Substitutions in a minibinder against mitosis protein dim1

Target, mitosis protein dim1: MSYFLPHLHSGWHVDQAILSEQERLVVIRFGRDHDEECIKQDEVLYRIAEKVVNMAVIYLVDIDEVPDFNKMYELYDRTTIMFFYRNKHMMIDLGTGNNNKINWPLEDKQEMIDIIETIFRGARKGKGLVISPKDYSTRHRY

Starting binder: MSKREKIEKLIEKLVKKFEKLGIELLPKVDLPDEEELKNYKIVGVYARIKLKDGSIKYAFTAEEAKKIVKEHGGKSIQVGVKLEPV

Here is the predicted structure of the unmutated complex.
Amino acid sequence: MSYFLPHLHSGWHVDQAILSEQERLVVIRFGRDHDEECIKQDEVLYRIAEKVVNMAVIYLVDIDEVPDFNKMYELYDRTTIMFFYRNKHMMIDLGTGNNNKINWPLEDKQEMIDIIETIFRGARKGKGLVISPKDYSTRHRY
Amino acid sequence: MSKREKIEKLIEKLVKKFEKLGIELLPKVDLPDEEELKNYKIVGVYARIKLKDGSIKYAFTAEEAKKIVKEHGGKSIQVGVKLEPV
Repeated sequence: MSYFLPHLHSGWHVDQAILSEQERLVVIRFGRDHDEECIKQDEVLYRIAEKVVNMAVIYLVDIDEVPDFNKMYELYDRTTIMFFYRNKHMMIDLGTGNNNKINWPLEDKQEMIDIIETIFRGARKGKGLVISPKDYSTRHRY
Repeated sequence: MSKREKIEKLIEKLVKKFEKLGIELLPKVDLPDEEELKNYKIVGVYARIKLKDGSIKYAFTAEEAKKIVKEHGGKSIQVGVKLEPV
């Protein structure tokens, strides 16, 4: 069975993945594989991985196994997705007030594809911040 | 001097420069052990800086890190190492 996403098992593996990818967006889900919110998020990421393969590579990181970034990236939510292009942390304005990450399970496959495409296209133009095609402010405004 | 000792010395040199920035220095990113390092060459050291808005910028020299902190303010800094397979 070949339907799971690759894991990065150490801090230096995470740095290798981010810094070595020259062509595609690096998408990392930080969390715990057994957490119900991560399971929901991973289902979406798993389902779209082949559809976005030309634009993005998707990795999973367990924050207990790899605690190196917990303070730096403020990984205090149950699930977190961050985006990197070459040596840049990519930001996206989702309308939530947090442009650095997606910190809830975004369960719509097409919405995630649209976000990845938007970030990828912006990153290739040299942008560090893009505007999400959908506004999530009503979901996470608190 | 082993590869791990070389990396540790590079990190120490960079950390000394960053202590003068007055921002929180987070523990460095974990390194491969000596056996794992046989399969890699050291490309360099770098830092990541968390800005006040929570965004992250990378610096590949102490001068870049100082400039980022001066222009944007910084909350914390963390050192990592770039490796490549041999």

All structures and binding effects described here were computed, not measured.

Trial 1. For the variant with Val29 to Pro and Ser55 to Thr, predicted binding strength persisted. Pro29, in a binder loop, lay against target Gly11 and Phe69 as valine had, and Thr55 kept the strand's contact with target Met91. Both sites apparently accepted another compact side chain. The starting design remained the reference.

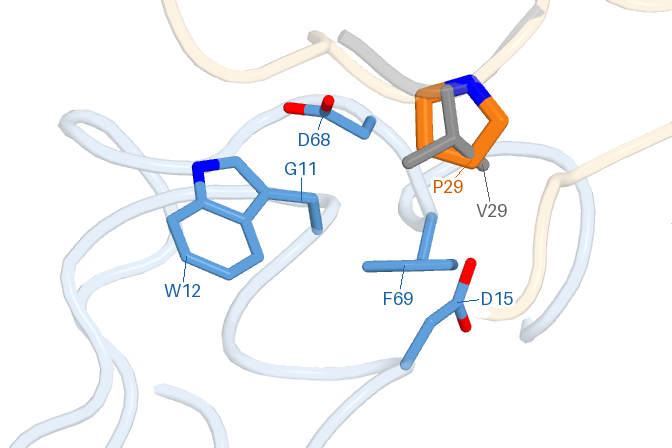
Val29 to Pro near target Gly11, Trp12 and Phe69, with the old side chain gray, the new one orange and target residues blue. Dashes in these pictures mark polar contacts in a single prediction; the text goes by what most predictions agree on, which may be fewer bonds.

Trial 2. Ile77 to Ala and Val86 to Leu were assessed together, and the verdict was a predicted gain. Position 77, in the binder's third strand, only grazed target Met72 with either side chain, and the C-terminal residue 86 had no stable target contact before or after. The contacts did not explain the gain, and neither substitution was tested alone. This variant became the reference.

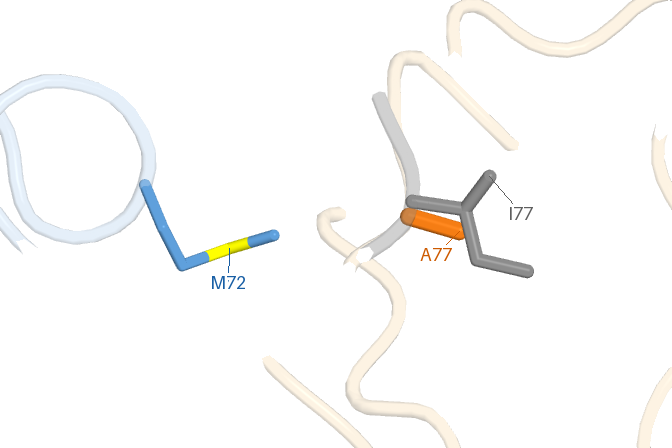
Ile77 to Ala beside target Met72.

Trial 3. Under Tyr58 to Phe, modelled binding was better. The ring, on the binder's second strand, rested against target Asn87 in both forms, and binder Leu83 gained contact with target Gln16. The hydroxyl had bonded to target Tyr73 in the starting design but no longer did in the reference, so its removal may have spared the cost of burying an unpaired polar group. Phe58 was carried forward.

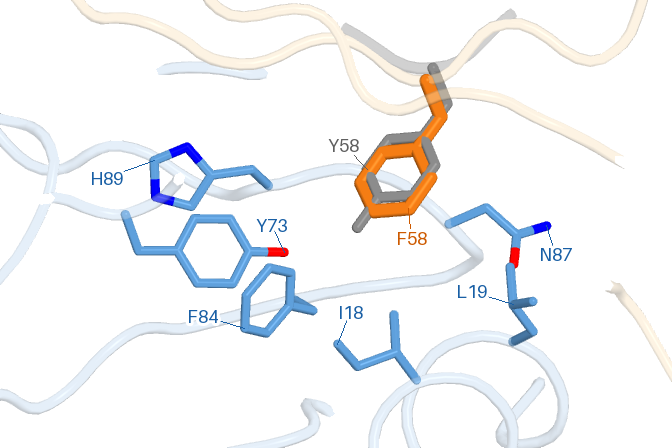
Tyr58 to Phe among target Ile18, Leu19, Tyr73, Phe84 and Asn87.

Trial 4. In the presence of Ser55 to Ile, predicted binding appeared unaffected. Isoleucine met target Met91 just as serine had, and the extra hydrocarbon found no new partner. The reference was retained.

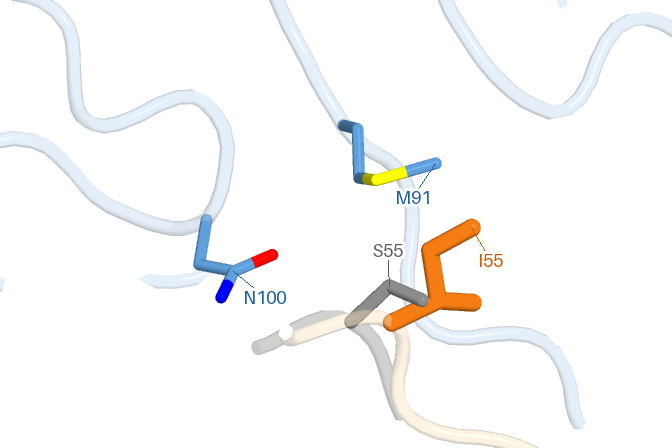
Ser55 to Ile with target Met91 and Asn100.

Trial 5. The prediction for Pro32 to Asn with Lys50 to Met was greatly impaired binding. Binder Pro32 had packed its ring against target Trp12, whereas asparagine only brushed Trp12 and Ser10. Lys50, on the binder's first strand, had formed a salt bridge with target Glu74 and hydrogen bonds to the backbone of target Lys71 and Met72. Methionine, lacking the charged amine, kept only the packing on Met72. Either loss could have been responsible, and both substitutions were discarded.

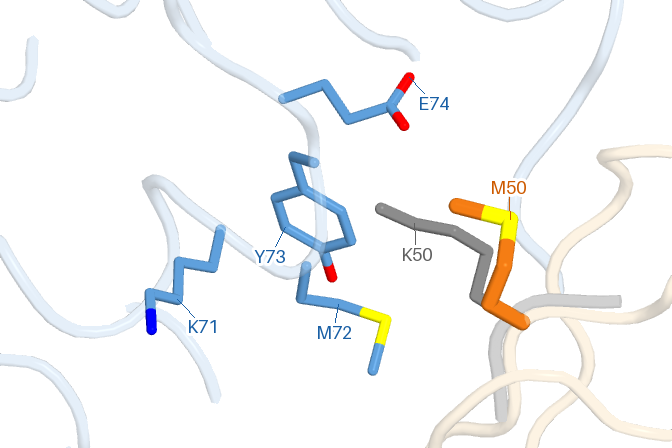
Lys50 to Met alongside target Lys71, Met72, Tyr73 and Glu74.

Trial 6. With Phe58 to Ile, expected affinity was lowered relative to the reference. Isoleucine still reached target Asn87, so no lost contact accounted for the result. A shorter, branched side chain may have filled the site less well than a flat ring. Phe58 was kept.

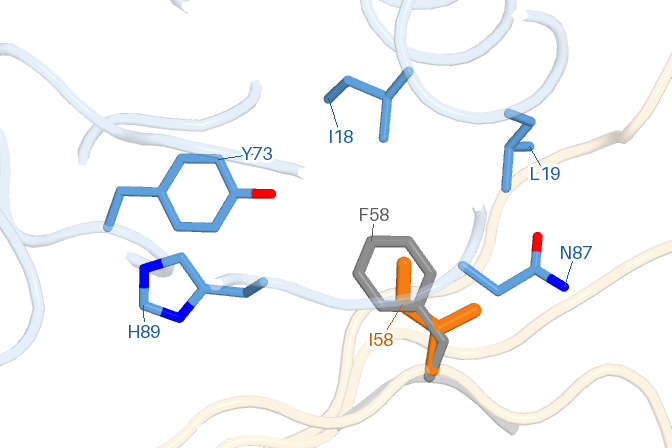
Phe58 to Ile near target Ile18, Leu19 and Asn87.

Trial 7. For the variant with Val29 to Thr and Phe58 to Trp, computed binding strength shrank. The more polar Thr29 kept target Phe69 but lost Gly11 and Asp15, while Trp58 left target Asn87 for Ile18 and Leu19. The salt bridge from binder Glu24 to target Lys71 also disappeared. The larger ring may have shifted the binder, although its effect could not be separated from that of threonine. Neither was adopted.

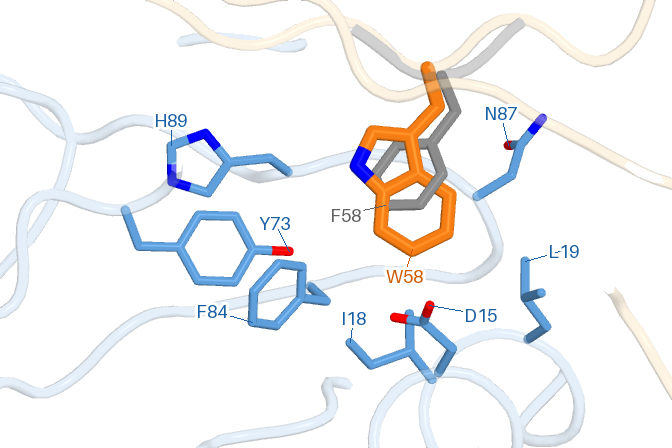
Phe58 to Trp with target Ile18, Leu19, Phe84 and Asn87.

Trial 8. Arg48 to Tyr was judged a large loss in predicted binding. From the binder's first strand, arginine had formed a salt bridge with target Asp15, hydrogen-bonded to Tyr73 and packed against Phe69, Met72 and Tyr73. Tyrosine hydrogen-bonded to Asp15 and kept Phe69 and Met72, but gave up the charge pairing and Tyr73. The site seemed to need a long, positively charged side chain able to serve both acidic and aromatic neighbors. Arg48 stayed.

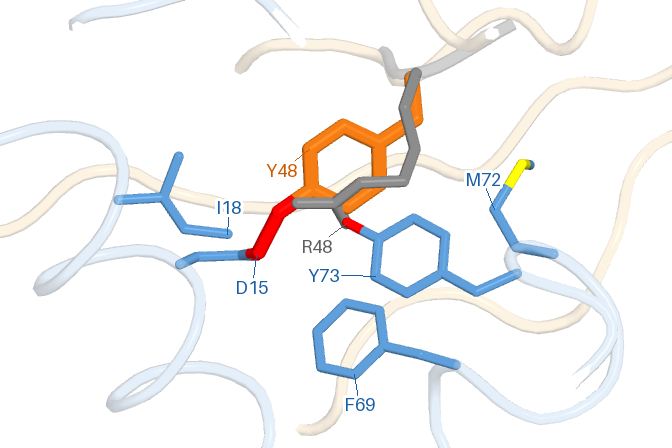
Arg48 to Tyr among target Asp15, Phe69, Met72 and Tyr73.

Trial 9. Under Gln78 to Phe, predicted binding was worse. Glutamine, on the binder's third strand, had hydrogen-bonded to the backbone of target Asp68 and lain against Met72. Phenylalanine made only glancing contact with target Asp15 and Met72. Binder Leu26, Val29 and Asp30 also lost contacts with target Lys71, Phe69 and Asp68, respectively, suggesting that the ring disturbed the loop's seating. The substitution was dropped.

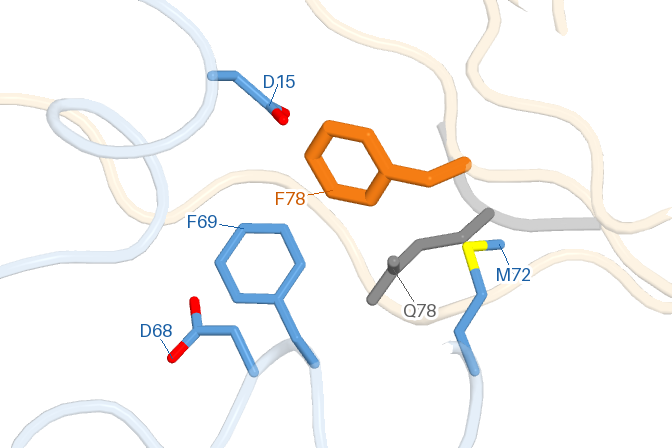
Gln78 to Phe near target Asp15, Asp68 and Met72.

Trial 10. In the presence of Glu36 to Val, modelled binding appeared unchanged. Both side chains, projecting from the binder's second helix, packed against target Trp12, which suggested that this contact did not depend on charge. The reference stood.

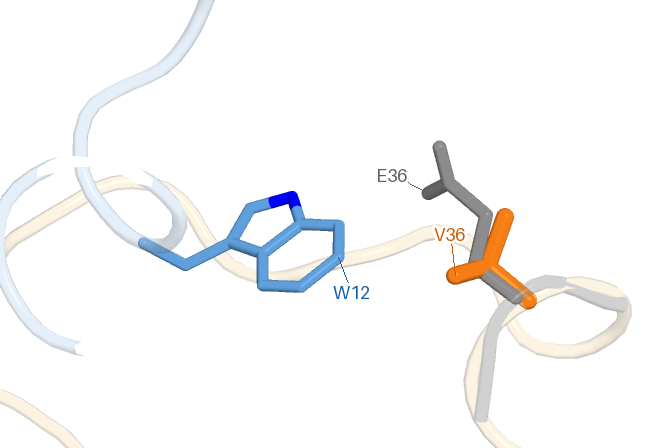
Glu36 to Val beside target Trp12.

Trial 11. The calculation for Tyr46 to Phe indicated improved binding. This first-strand binder residue lost its hydrogen bond to target Asp15 but still packed against Asp15 and Leu19, and binder Phe58 gained contact with target Ile18. Because Asp15 already had a partner in binder Arg48, the hydroxyl was perhaps dispensable, and a wholly nonpolar ring may have suited Leu19 better. This variant became the reference.

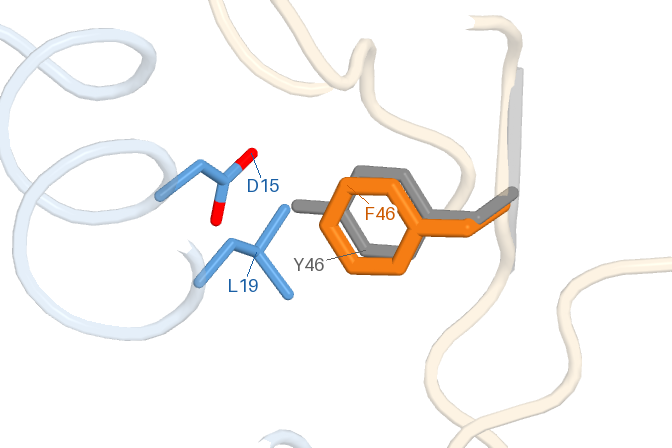
Tyr46 to Phe with target Asp15 and Leu19.

Trial 12. With Gln78 to Asn, predicted affinity was neither raised nor lowered. The shorter amide lost the hydrogen bond to the backbone of target Asp68 but still lay against Met72. That bond therefore seemed nonessential, and the loss in trial 9 more likely reflected the ring's bulk or nonpolar character. Gln78 was retained.

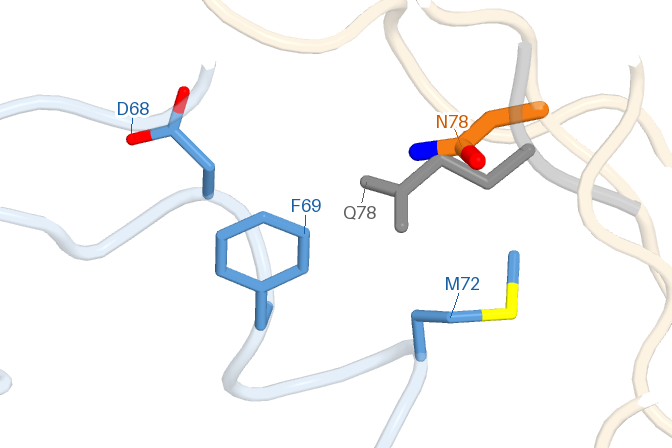
Gln78 to Asn near target Asp68, Phe69 and Met72.

Trial 13. For the Leu83 to Val variant, expected binding strength held steady. At this third-strand position, valine preserved the packing against target Trp12 and Gln16. It also kept the hydrogen bond to Gln16, which came from the binder's backbone and so required no particular side chain. Leu83 remained in the reference.

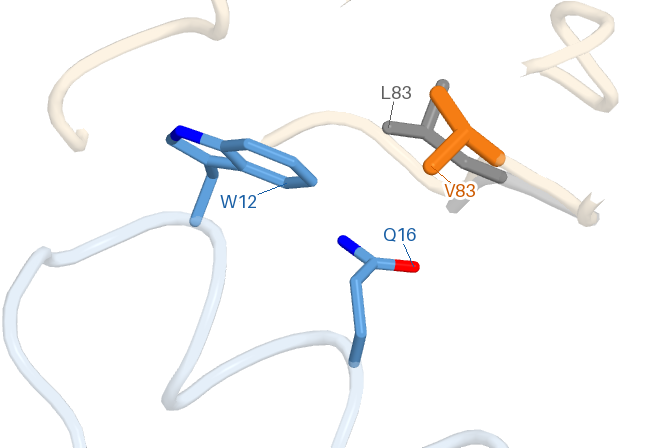
Leu83 to Val beside target Trp12 and Gln16.

Trial 14. Phe46 to Glu and Val81 to Ile were assessed as a pair, and the verdict was a predicted loss. Glu46 gave up the ring's packing on target Asp15 and Leu19 and placed a negative charge close to Asp15. Ile81 lost the backbone hydrogen bond that valine had made to target Gln16, and binder Phe58 parted from target Ile18 and Leu19. Charge repulsion was a plausible cause but was not isolated. Both substitutions were rejected.

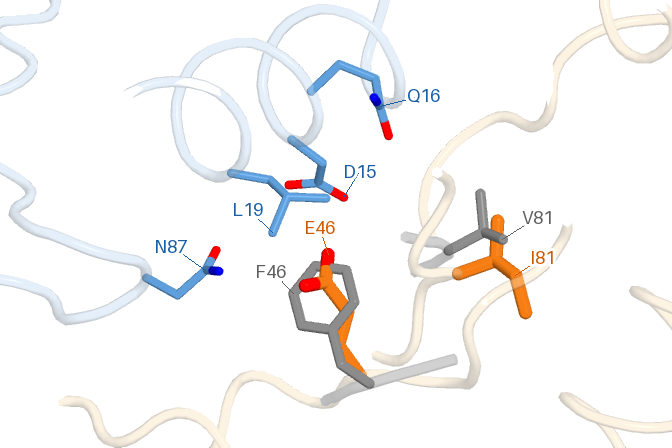
Phe46 to Glu and Val81 to Ile with target Asp15, Gln16 and Leu19.

Trial 15. Under Glu24 to Asp, computed binding was unaffected. The shorter acid, in a binder loop, no longer formed a salt bridge with target Lys71, while binder Lys75 gained one with target Glu74. Either the original pair contributed little or the new one compensated. Glu24 was kept.

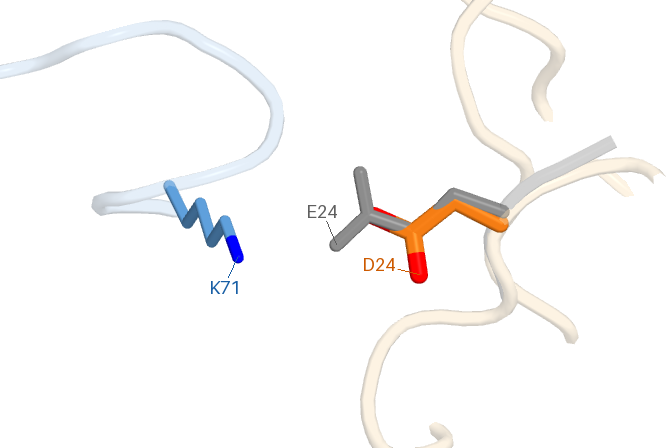
Glu24 to Asp near target Lys71.

Trial 16. In the presence of Gln78 to Phe, now on the reference containing Phe46, predicted binding appeared greatly diminished. The ring again only skimmed target Asp15 and Met72. Binder Leu26 lost target Lys71, and hydrogen bonds from binder Asp30 to target Trp12 and from binder Arg48 to target Tyr73 disappeared. Disturbance of Arg48 may explain why the penalty exceeded that in trial 9. The reference was unchanged.

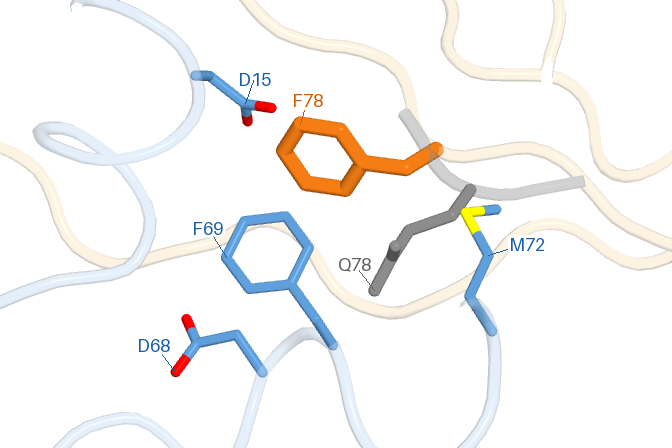
Gln78 to Phe with target Asp15, Asp68, Phe69 and Met72.

The best design was that of trial 11, combining Ile77 to Ala, Val86 to Leu, Tyr58 to Phe and Tyr46 to Phe. It was predicted to bind far better than the starting design, with a confidently modelled interface.

Final binder: MSKREKIEKLIEKLVKKFEKLGIELLPKVDLPDEEELKNYKIVGVFARIKLKDGSIKFAFTAEEAKKIVKEHGGKSAQVGVKLEPL

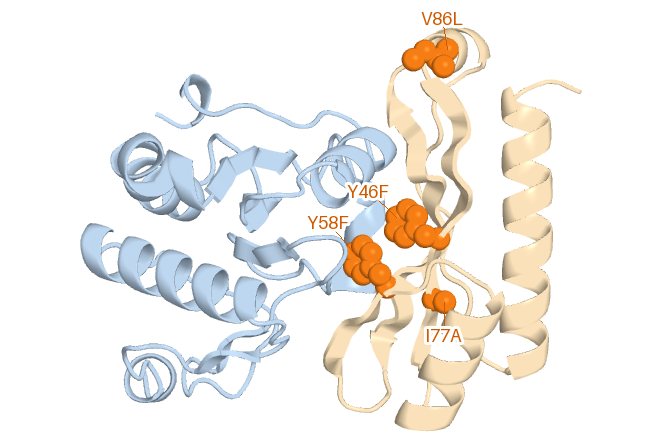
The final complex, with the target pale blue, the binder pale orange and side chains that differ from the start as orange spheres.

Overall, the predictions favored a long, positive side chain at binder position 48, spanning target Asp15, Phe69, Met72 and Tyr73. They preferred phenylalanine to tyrosine at binder positions 46 and 58, where the final rings covered a largely nonpolar patch of target Leu19, Ile18 and Phe84. They also supported retaining binder Pro32 against target Trp12 and binder Lys50 against target Glu74, though these were tested only together, as were the favorable Ala77 and Leu86. Binder position 78 suited an amide side chain, while positions 24, 36, 55 and 83 tolerated the alternatives tried. The predictions disfavored tyrosine at 48, phenylalanine at 78 and isoleucine at 58 and, on the weaker evidence of paired substitutions, tryptophan at 58 and an acid at 46 next to target Asp15.